# Engineering a nanobody against a YgiT-type zinc finger protein

The target was a bacterial YgiT-type zinc finger domain-containing protein, or possibly one domain of it. Its binding site combined cysteine-bearing loops, strands and one face of a helix.

Target sequence: MKPTDPASCPLCGGRQESGTTTFTAELGFGVVVIRNVPARICQQCGEAWIDDAVAEALERRVNDARVQRQQVAVFAM

Starting nanobody (VHH): QVQLQESGGGLVQAGGSLRLSCAASGRTSSISSMGWFRQAPGKEREFVAAVNLIYGRTYNADSVKGRFTISRDNAKNTVSLQMNSLKPEDTAVYYCAAVVRDIRTFLQEIYWGQGTQVTVSS

Residues were numbered sequentially along each chain, not by an antibody scheme. All structures, and every verdict of stronger, weaker or unchanged binding, came from computation rather than measurement. Each candidate was built from, and compared with, the best design so far, called the reference. All mutations were in the binder, whose three variable loops are CDR1, CDR2 and CDR3.

## 1. p.Leu107Lys

Leu107 in CDR3 rested against Ala55 of the target helix. The mutation was predicted to strengthen binding, and the candidate became the reference. Lys107 lay against target Asp52 and formed a salt bridge with Glu56, suggesting that a positive side chain suited this acidic surface.

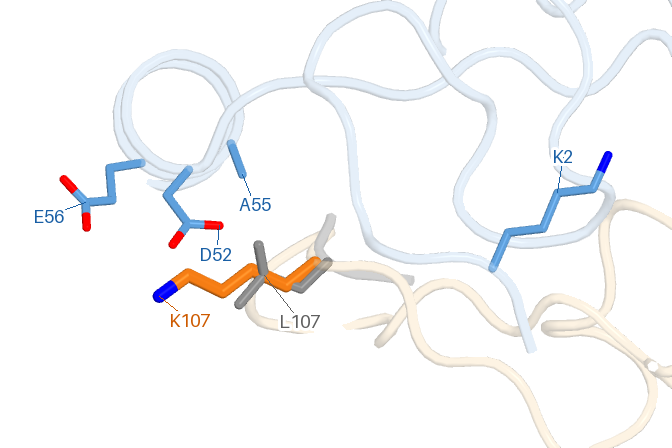
The p.Leu107Lys site with target Lys2, Asp52, Ala55 and Glu56, showing the old side chain in gray, the new in orange and target residues in blue. Throughout, dashed lines are the polar contacts of just the one model drawn; some don't hold up in repeat predictions, and the text doesn't count them.

## 2. p.Gly56Asp

Gly56 in CDR2 had no persistent contact with the target. Predicted binding stayed about the same, and the reference was kept. Asp56 found no partner either. Binder Lys107 lost its salt bridge to target Glu56, hinting that this bridge alone did not explain the earlier gain.

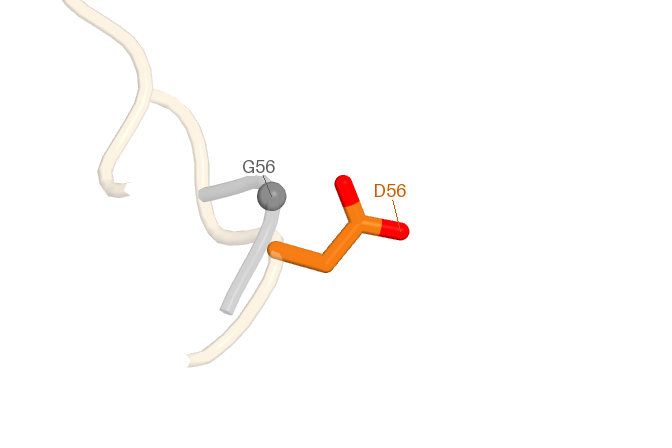
The p.Gly56Asp site, with no target residue near enough to draw.

## 3. p.Ala97Ile + p.Arg101Ile

In CDR3, Ala97 grazed target Leu11, and Arg101 leaned on target Phe23. The pair was predicted to weaken binding and was dropped. The isoleucines packed against those same residues, but binder Lys107 lost its acidic partners and binder Gln108 its hydrogen bond to target Glu47. Nonpolar packing apparently did not repay the polar losses, although neither mutation was tested alone.

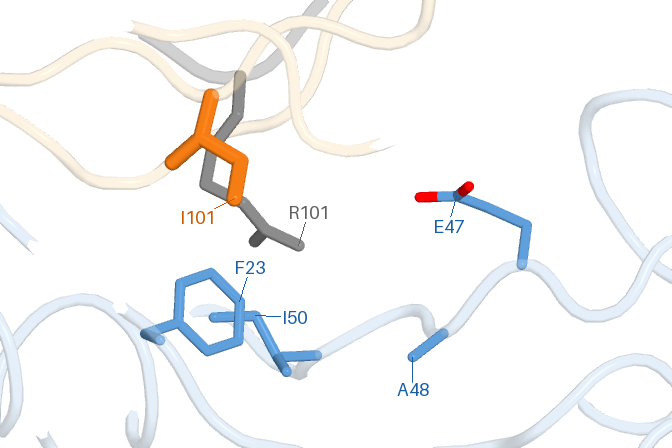
The p.Arg101Ile site with target Phe23, Glu47, Ala48 and Ile50.

## 4. p.Ser30Gly

Ser30 in CDR1 made no lasting target contact. Removing its side chain left predicted binding essentially unchanged, so the reference stood. Gly30 likewise stayed off the target.

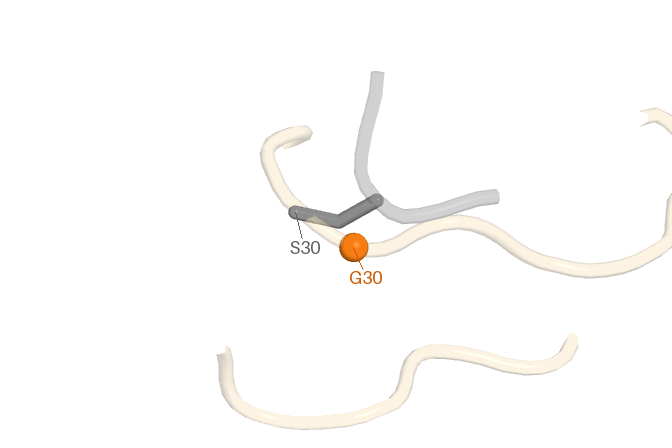
The p.Ser30Gly site, with no target residue in drawing range.

## 5. p.Ser33Thr + p.Glu109Ser

Ser33 in CDR1 hydrogen-bonded to target Glu47, while Glu109 in CDR3 had no regular target partner. Together the mutations were predicted to strengthen binding, and both were carried forward.

Thr33 kept the hydrogen bond, and Ser109 remained outside the interface. Binder Arg101 gained a salt bridge to target Glu47 and a hydrogen bond to the backbone of target Ala48. Threonine's branch may have steadied its hydroxyl, or removing a negative charge may have freed Arg101; the contributions could not be separated.

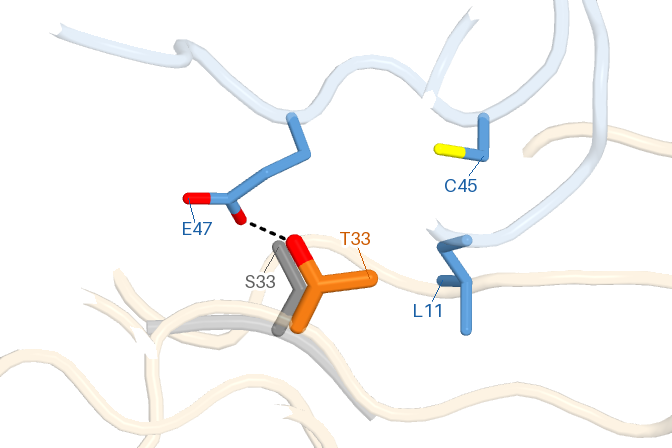
The p.Ser33Thr site with target Leu11, Cys45 and Glu47.

## 6. p.Val99His + p.Arg101Val

Val99 in CDR3 sat among target Leu11, Glu47 and Trp49, while Arg101 engaged target Phe23, Glu47 and Ala48. This combination was predicted to weaken binding greatly and was discarded. His99 kept valine's neighbors and hydrogen-bonded to Glu47, but Val101 only brushed Phe23, and binder Gln108 lost its bond to Glu47. The loss of arginine's polar contacts, crowding by histidine, or both could have been responsible.

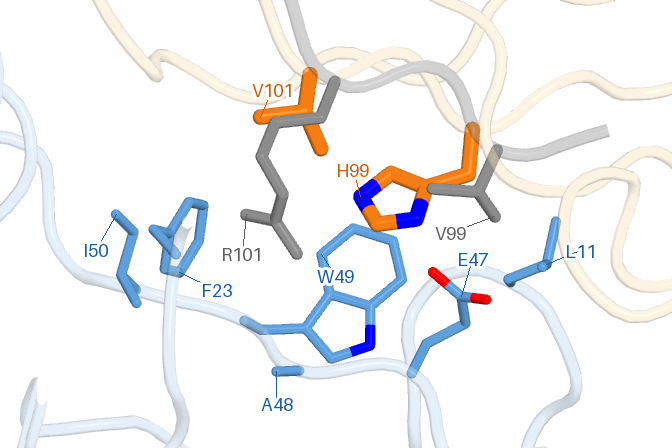
The p.Val99His + p.Arg101Val sites with target Leu11, Phe23, Glu47, Ala48, Trp49 and Ile50.

## 7. p.Gln108Val

Gln108 in CDR3 hydrogen-bonded to target Glu47 and the backbone of Ala48 and Ile50, while lying against Trp49. Predicted binding weakened sharply with valine, and the reference was retained. Val108 preserved only the Trp49 contact, and binder Val99 and Ile110 lost theirs with that ring. Glutamine's amide, which both donates and accepts hydrogen bonds, probably fastened the loop to the target strand as a hydrocarbon could not.

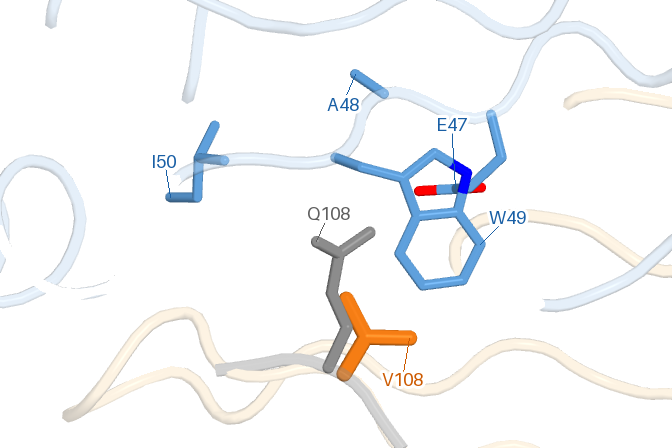
The p.Gln108Val site with target Glu47, Ala48, Trp49 and Ile50.

## 8. p.Gly56Asp

Gly56, still without a stable target contact, was mutated again in the newer reference. Binding was predicted to remain much the same, and the mutation was not kept. Asp56 again engaged nothing on the target.

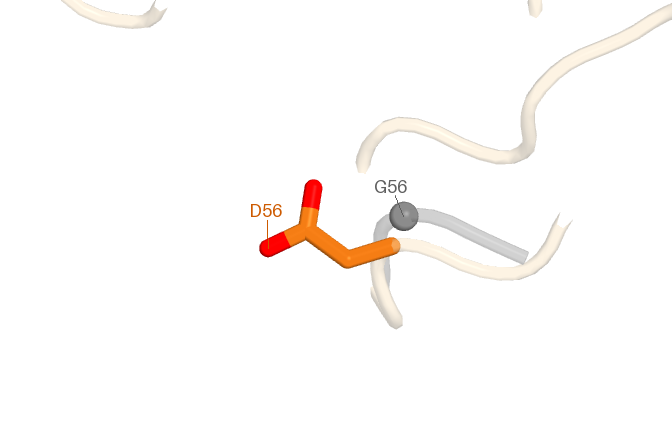
The p.Gly56Asp site, too distant for any target residue to be drawn.

## 9. p.Thr33Ser + p.Phe106Gly

Thr33 hydrogen-bonded to target Glu47, and Phe106 in CDR3 nestled among target Phe23, Ala55, Leu58, Glu59 and Val62. A large weakening of binding was predicted, and the candidate was set aside. Ser33 retained the bond, but Gly106 merely skimmed target Phe23, Ile50 and Leu58. Vacating this largely hydrophobic patch was a plausible cost, though the return to serine may also have contributed.

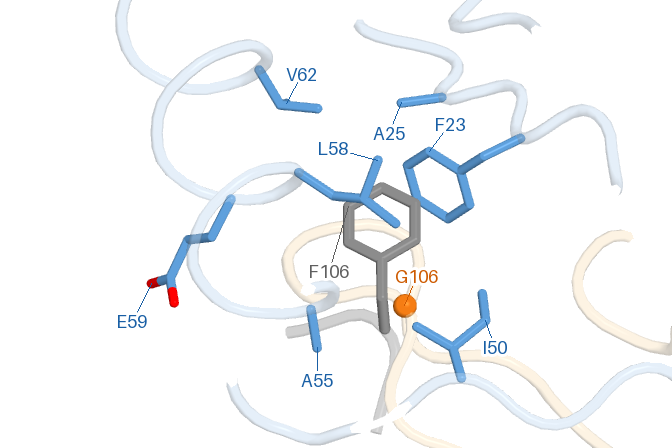
The p.Phe106Gly site with target Phe23, Ala25, Ile50, Ala55, Leu58, Glu59 and Val62.

## 10. p.Val99Phe

Val99 fitted against target Leu11, Glu47 and Trp49. Phenylalanine was predicted to weaken binding severely and was not adopted. The nanobody shifted on the target, with Phe99 now meeting target Pro10 and Leu11, and binder Ser32 and Thr33 lost their hydrogen bonds to Glu47. The ring was probably too large for the space that valine filled.

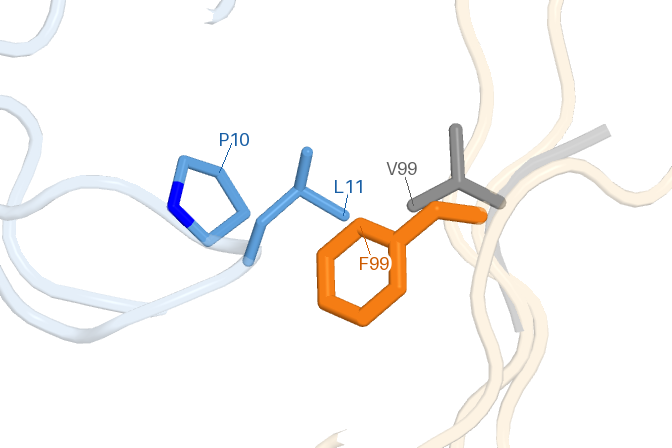
The p.Val99Phe site with target Pro10 and Leu11, the old binder superimposed on the new pose.

## 11. p.Thr33Ala

Thr33 supplied a hydrogen bond to target Glu47. With alanine, binding was predicted to weaken, so threonine stayed. Ala33 scarcely reached Glu47, and this single mutation suggested that a small side chain was not enough without a hydroxyl for the carboxylate.

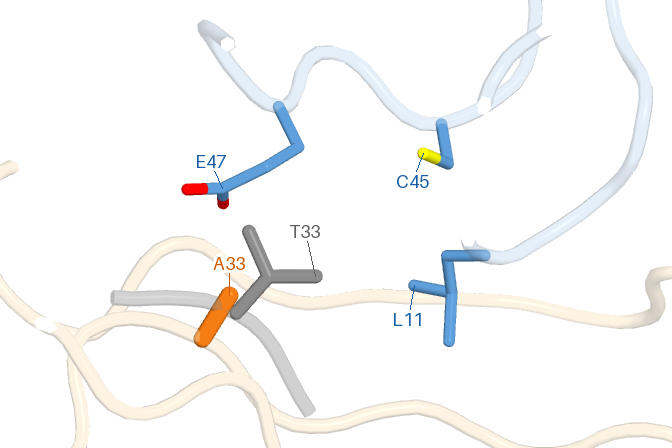
The p.Thr33Ala site with target Leu11, Cys45 and Glu47.

## 12. p.Ser30Gly + p.Leu53Phe

Neither Ser30 in CDR1 nor Leu53 in CDR2 touched the target consistently. The pair was predicted to strengthen binding and entered the reference. Gly30 and Phe53 made no lasting target contacts either, so contacts did not explain the gain. The neutral result of candidate 4 pointed toward Phe53 or the combination, but it came from an earlier reference.

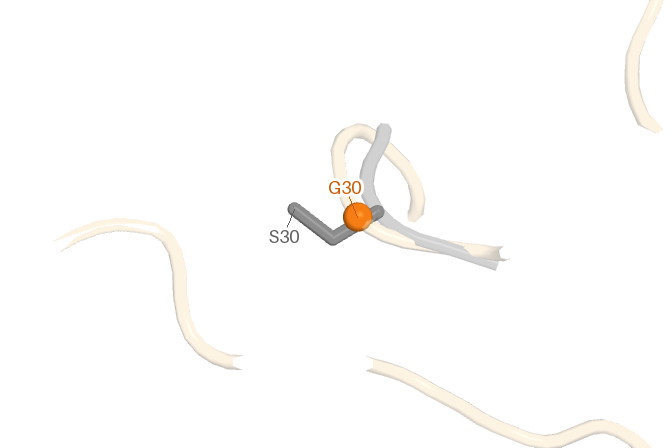
The p.Ser30Gly site, with no target residue close enough to show.

## 13. p.Phe106Trp

In this reference, Phe106 lay against target Ala55, Leu58, Glu59 and Val62. Tryptophan was predicted to preserve binding at about the same level, and phenylalanine was retained. Trp106 kept those contacts and added target Phe23 and Ala25. The patch apparently had room for a larger ring without rewarding it.

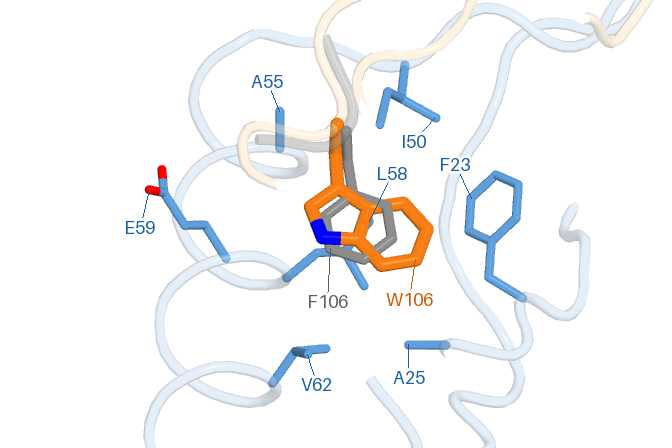
The p.Phe106Trp site with target Phe23, Ala25, Ile50, Ala55, Leu58, Glu59 and Val62.

## 14. p.Phe106Gly

Phe106, seated on the same face of the target helix, was now changed to glycine alone. This was predicted to weaken binding, and the reference stood. Gly106 made only glancing contact with target Phe23, Ile50, Ala55 and Leu58, and binder Arg101 lost its contact with Phe23. Lost hydrophobic burial was the likely cause, perhaps compounded by a more flexible loop.

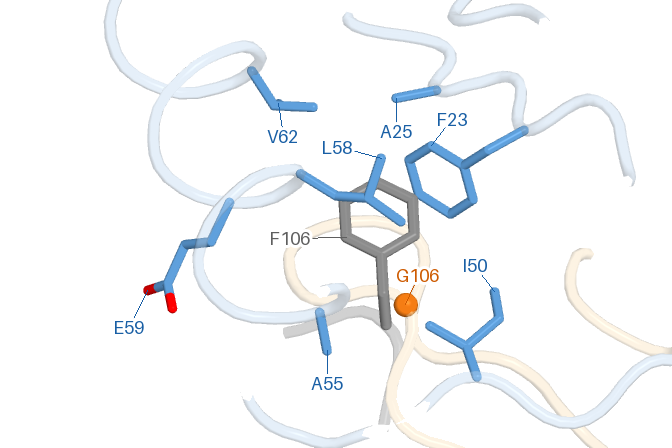
The p.Phe106Gly site beside target Phe23, Ala25, Ile50, Ala55, Leu58, Glu59 and Val62.

## 15. p.Ser32Gly + p.Thr33Arg

Ser32 and Thr33 in CDR1 both hydrogen-bonded to target Glu47. Replacing them was predicted to weaken binding greatly, and neither mutation was kept. Gly32 lost contact, while Arg33 formed a salt bridge with Glu47 and bonded to the backbone of target Cys45 and Gly46. Binder Arg101, however, lost its links to target Glu47 and Ala48. The new arginine may have displaced the existing one, and the missing serine hydroxyl may have added to the cost.

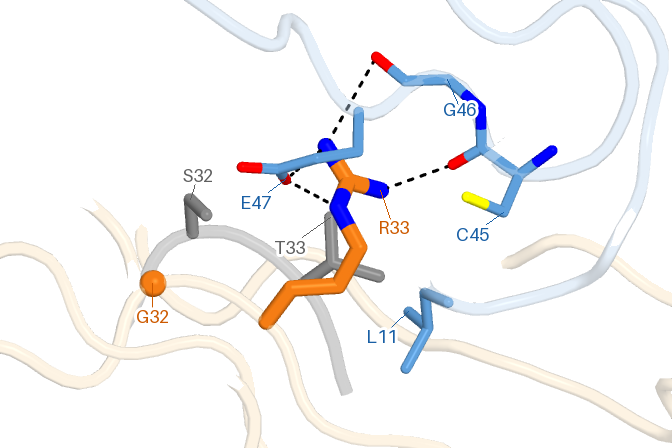
The p.Ser32Gly + p.Thr33Arg sites with target Leu11, Cys45, Gly46 and Glu47.

## 16. p.Thr33Tyr + p.Arg104Tyr

Thr33 bonded to target Glu47, whereas Arg104 in CDR3 only grazed target Glu59. Much weaker binding was predicted, and the candidate was dropped. Tyr104 remained peripheral. Tyr33 pressed against target Leu11, Cys45 and Glu47 without the hydrogen bond, and binder Arg101 again lost its polar contacts. Bulk at position 33 was thus a plausible problem, though never tested in isolation.

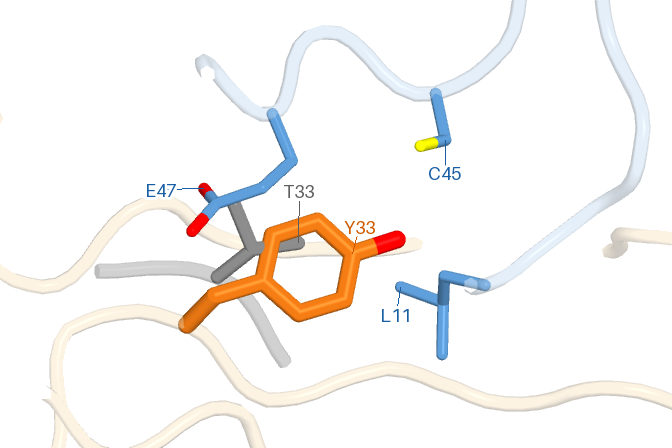
The p.Thr33Tyr site with target Leu11, Cys45 and Glu47.

## 17. p.Gln108Asn

Gln108 touched target Trp49 and bonded to Glu47 and the backbone of Ala48 and Ile50. Shortening it by one methylene group was predicted to weaken binding sharply, so glutamine stayed. Asn108 kept every contact except the bond to Ile50, suggesting that the amide's reach mattered as well as its chemistry.

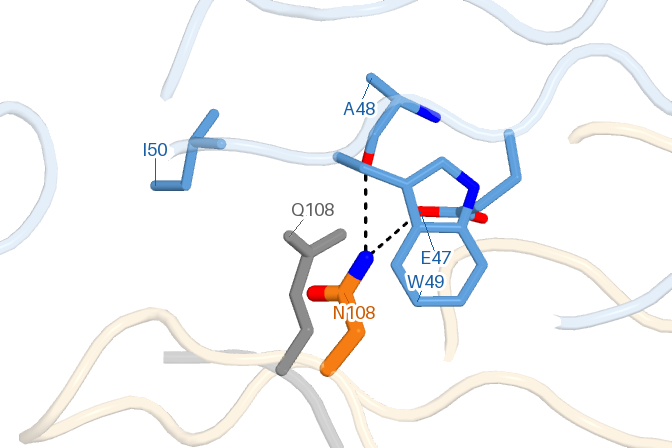
The p.Gln108Asn site with target Glu47, Ala48, Trp49 and Ile50.

## The final design

Candidate 12 was the best overall, carrying p.Ser30Gly + p.Ser33Thr + p.Leu53Phe + p.Leu107Lys + p.Glu109Ser. It was predicted to bind far more strongly than the starting nanobody, and its interface was modelled with confidence.

Final sequence: QVQLQESGGGLVQAGGSLRLSCAASGRTSGISTMGWFRQAPGKEREFVAAVNFIYGRTYNADSVKGRFTISRDNAKNTVSLQMNSLKPEDTAVYYCAAVVRDIRTFKQSIYWGQGTQVTVSS

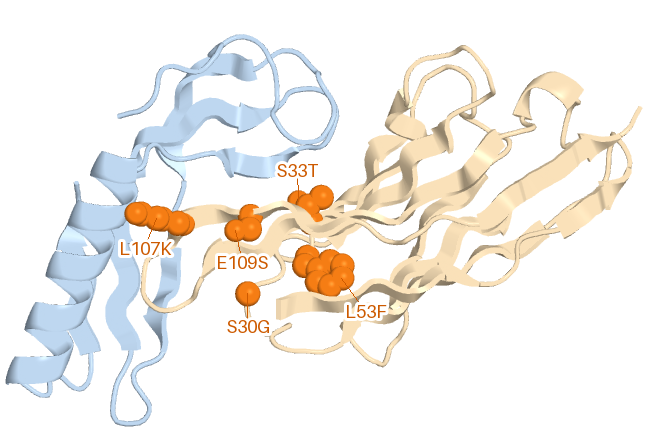
The final complex, with the target pale blue, the binder pale orange and side chains that differ from the start as orange spheres.

## What the target wanted from a binder

The predictions favored a polar network around target Glu47 and the adjoining strand backbone, built from small hydroxyl side chains at binder positions 32 and 33, arginine at 101 and glutamine at 108. They also favored a compact valine at 99 and an aromatic ring, phenylalanine or tryptophan, at 106 against the target helix. Binder Phe37, Phe47, Ala50, Tyr59, Ile110 and Trp112 covered the target's loops but were never varied.

Lysine was preferred to leucine at 107, near the helix's acidic residues, although its contacts did not persist in the final model. Gly30, Phe53 and Ser109 arrived in favorable pairs without lasting target contacts of their own.

The predictions argued against shortening Gln108 or removing its amide, placing a large ring at 99, and stripping the ring from 106 or the hydroxyl from 33. Less directly, paired mutations disfavored bulk at 33 and aliphatic replacements for Arg101. New contacts did not improve predicted binding when they came at the expense of the network around target Glu47.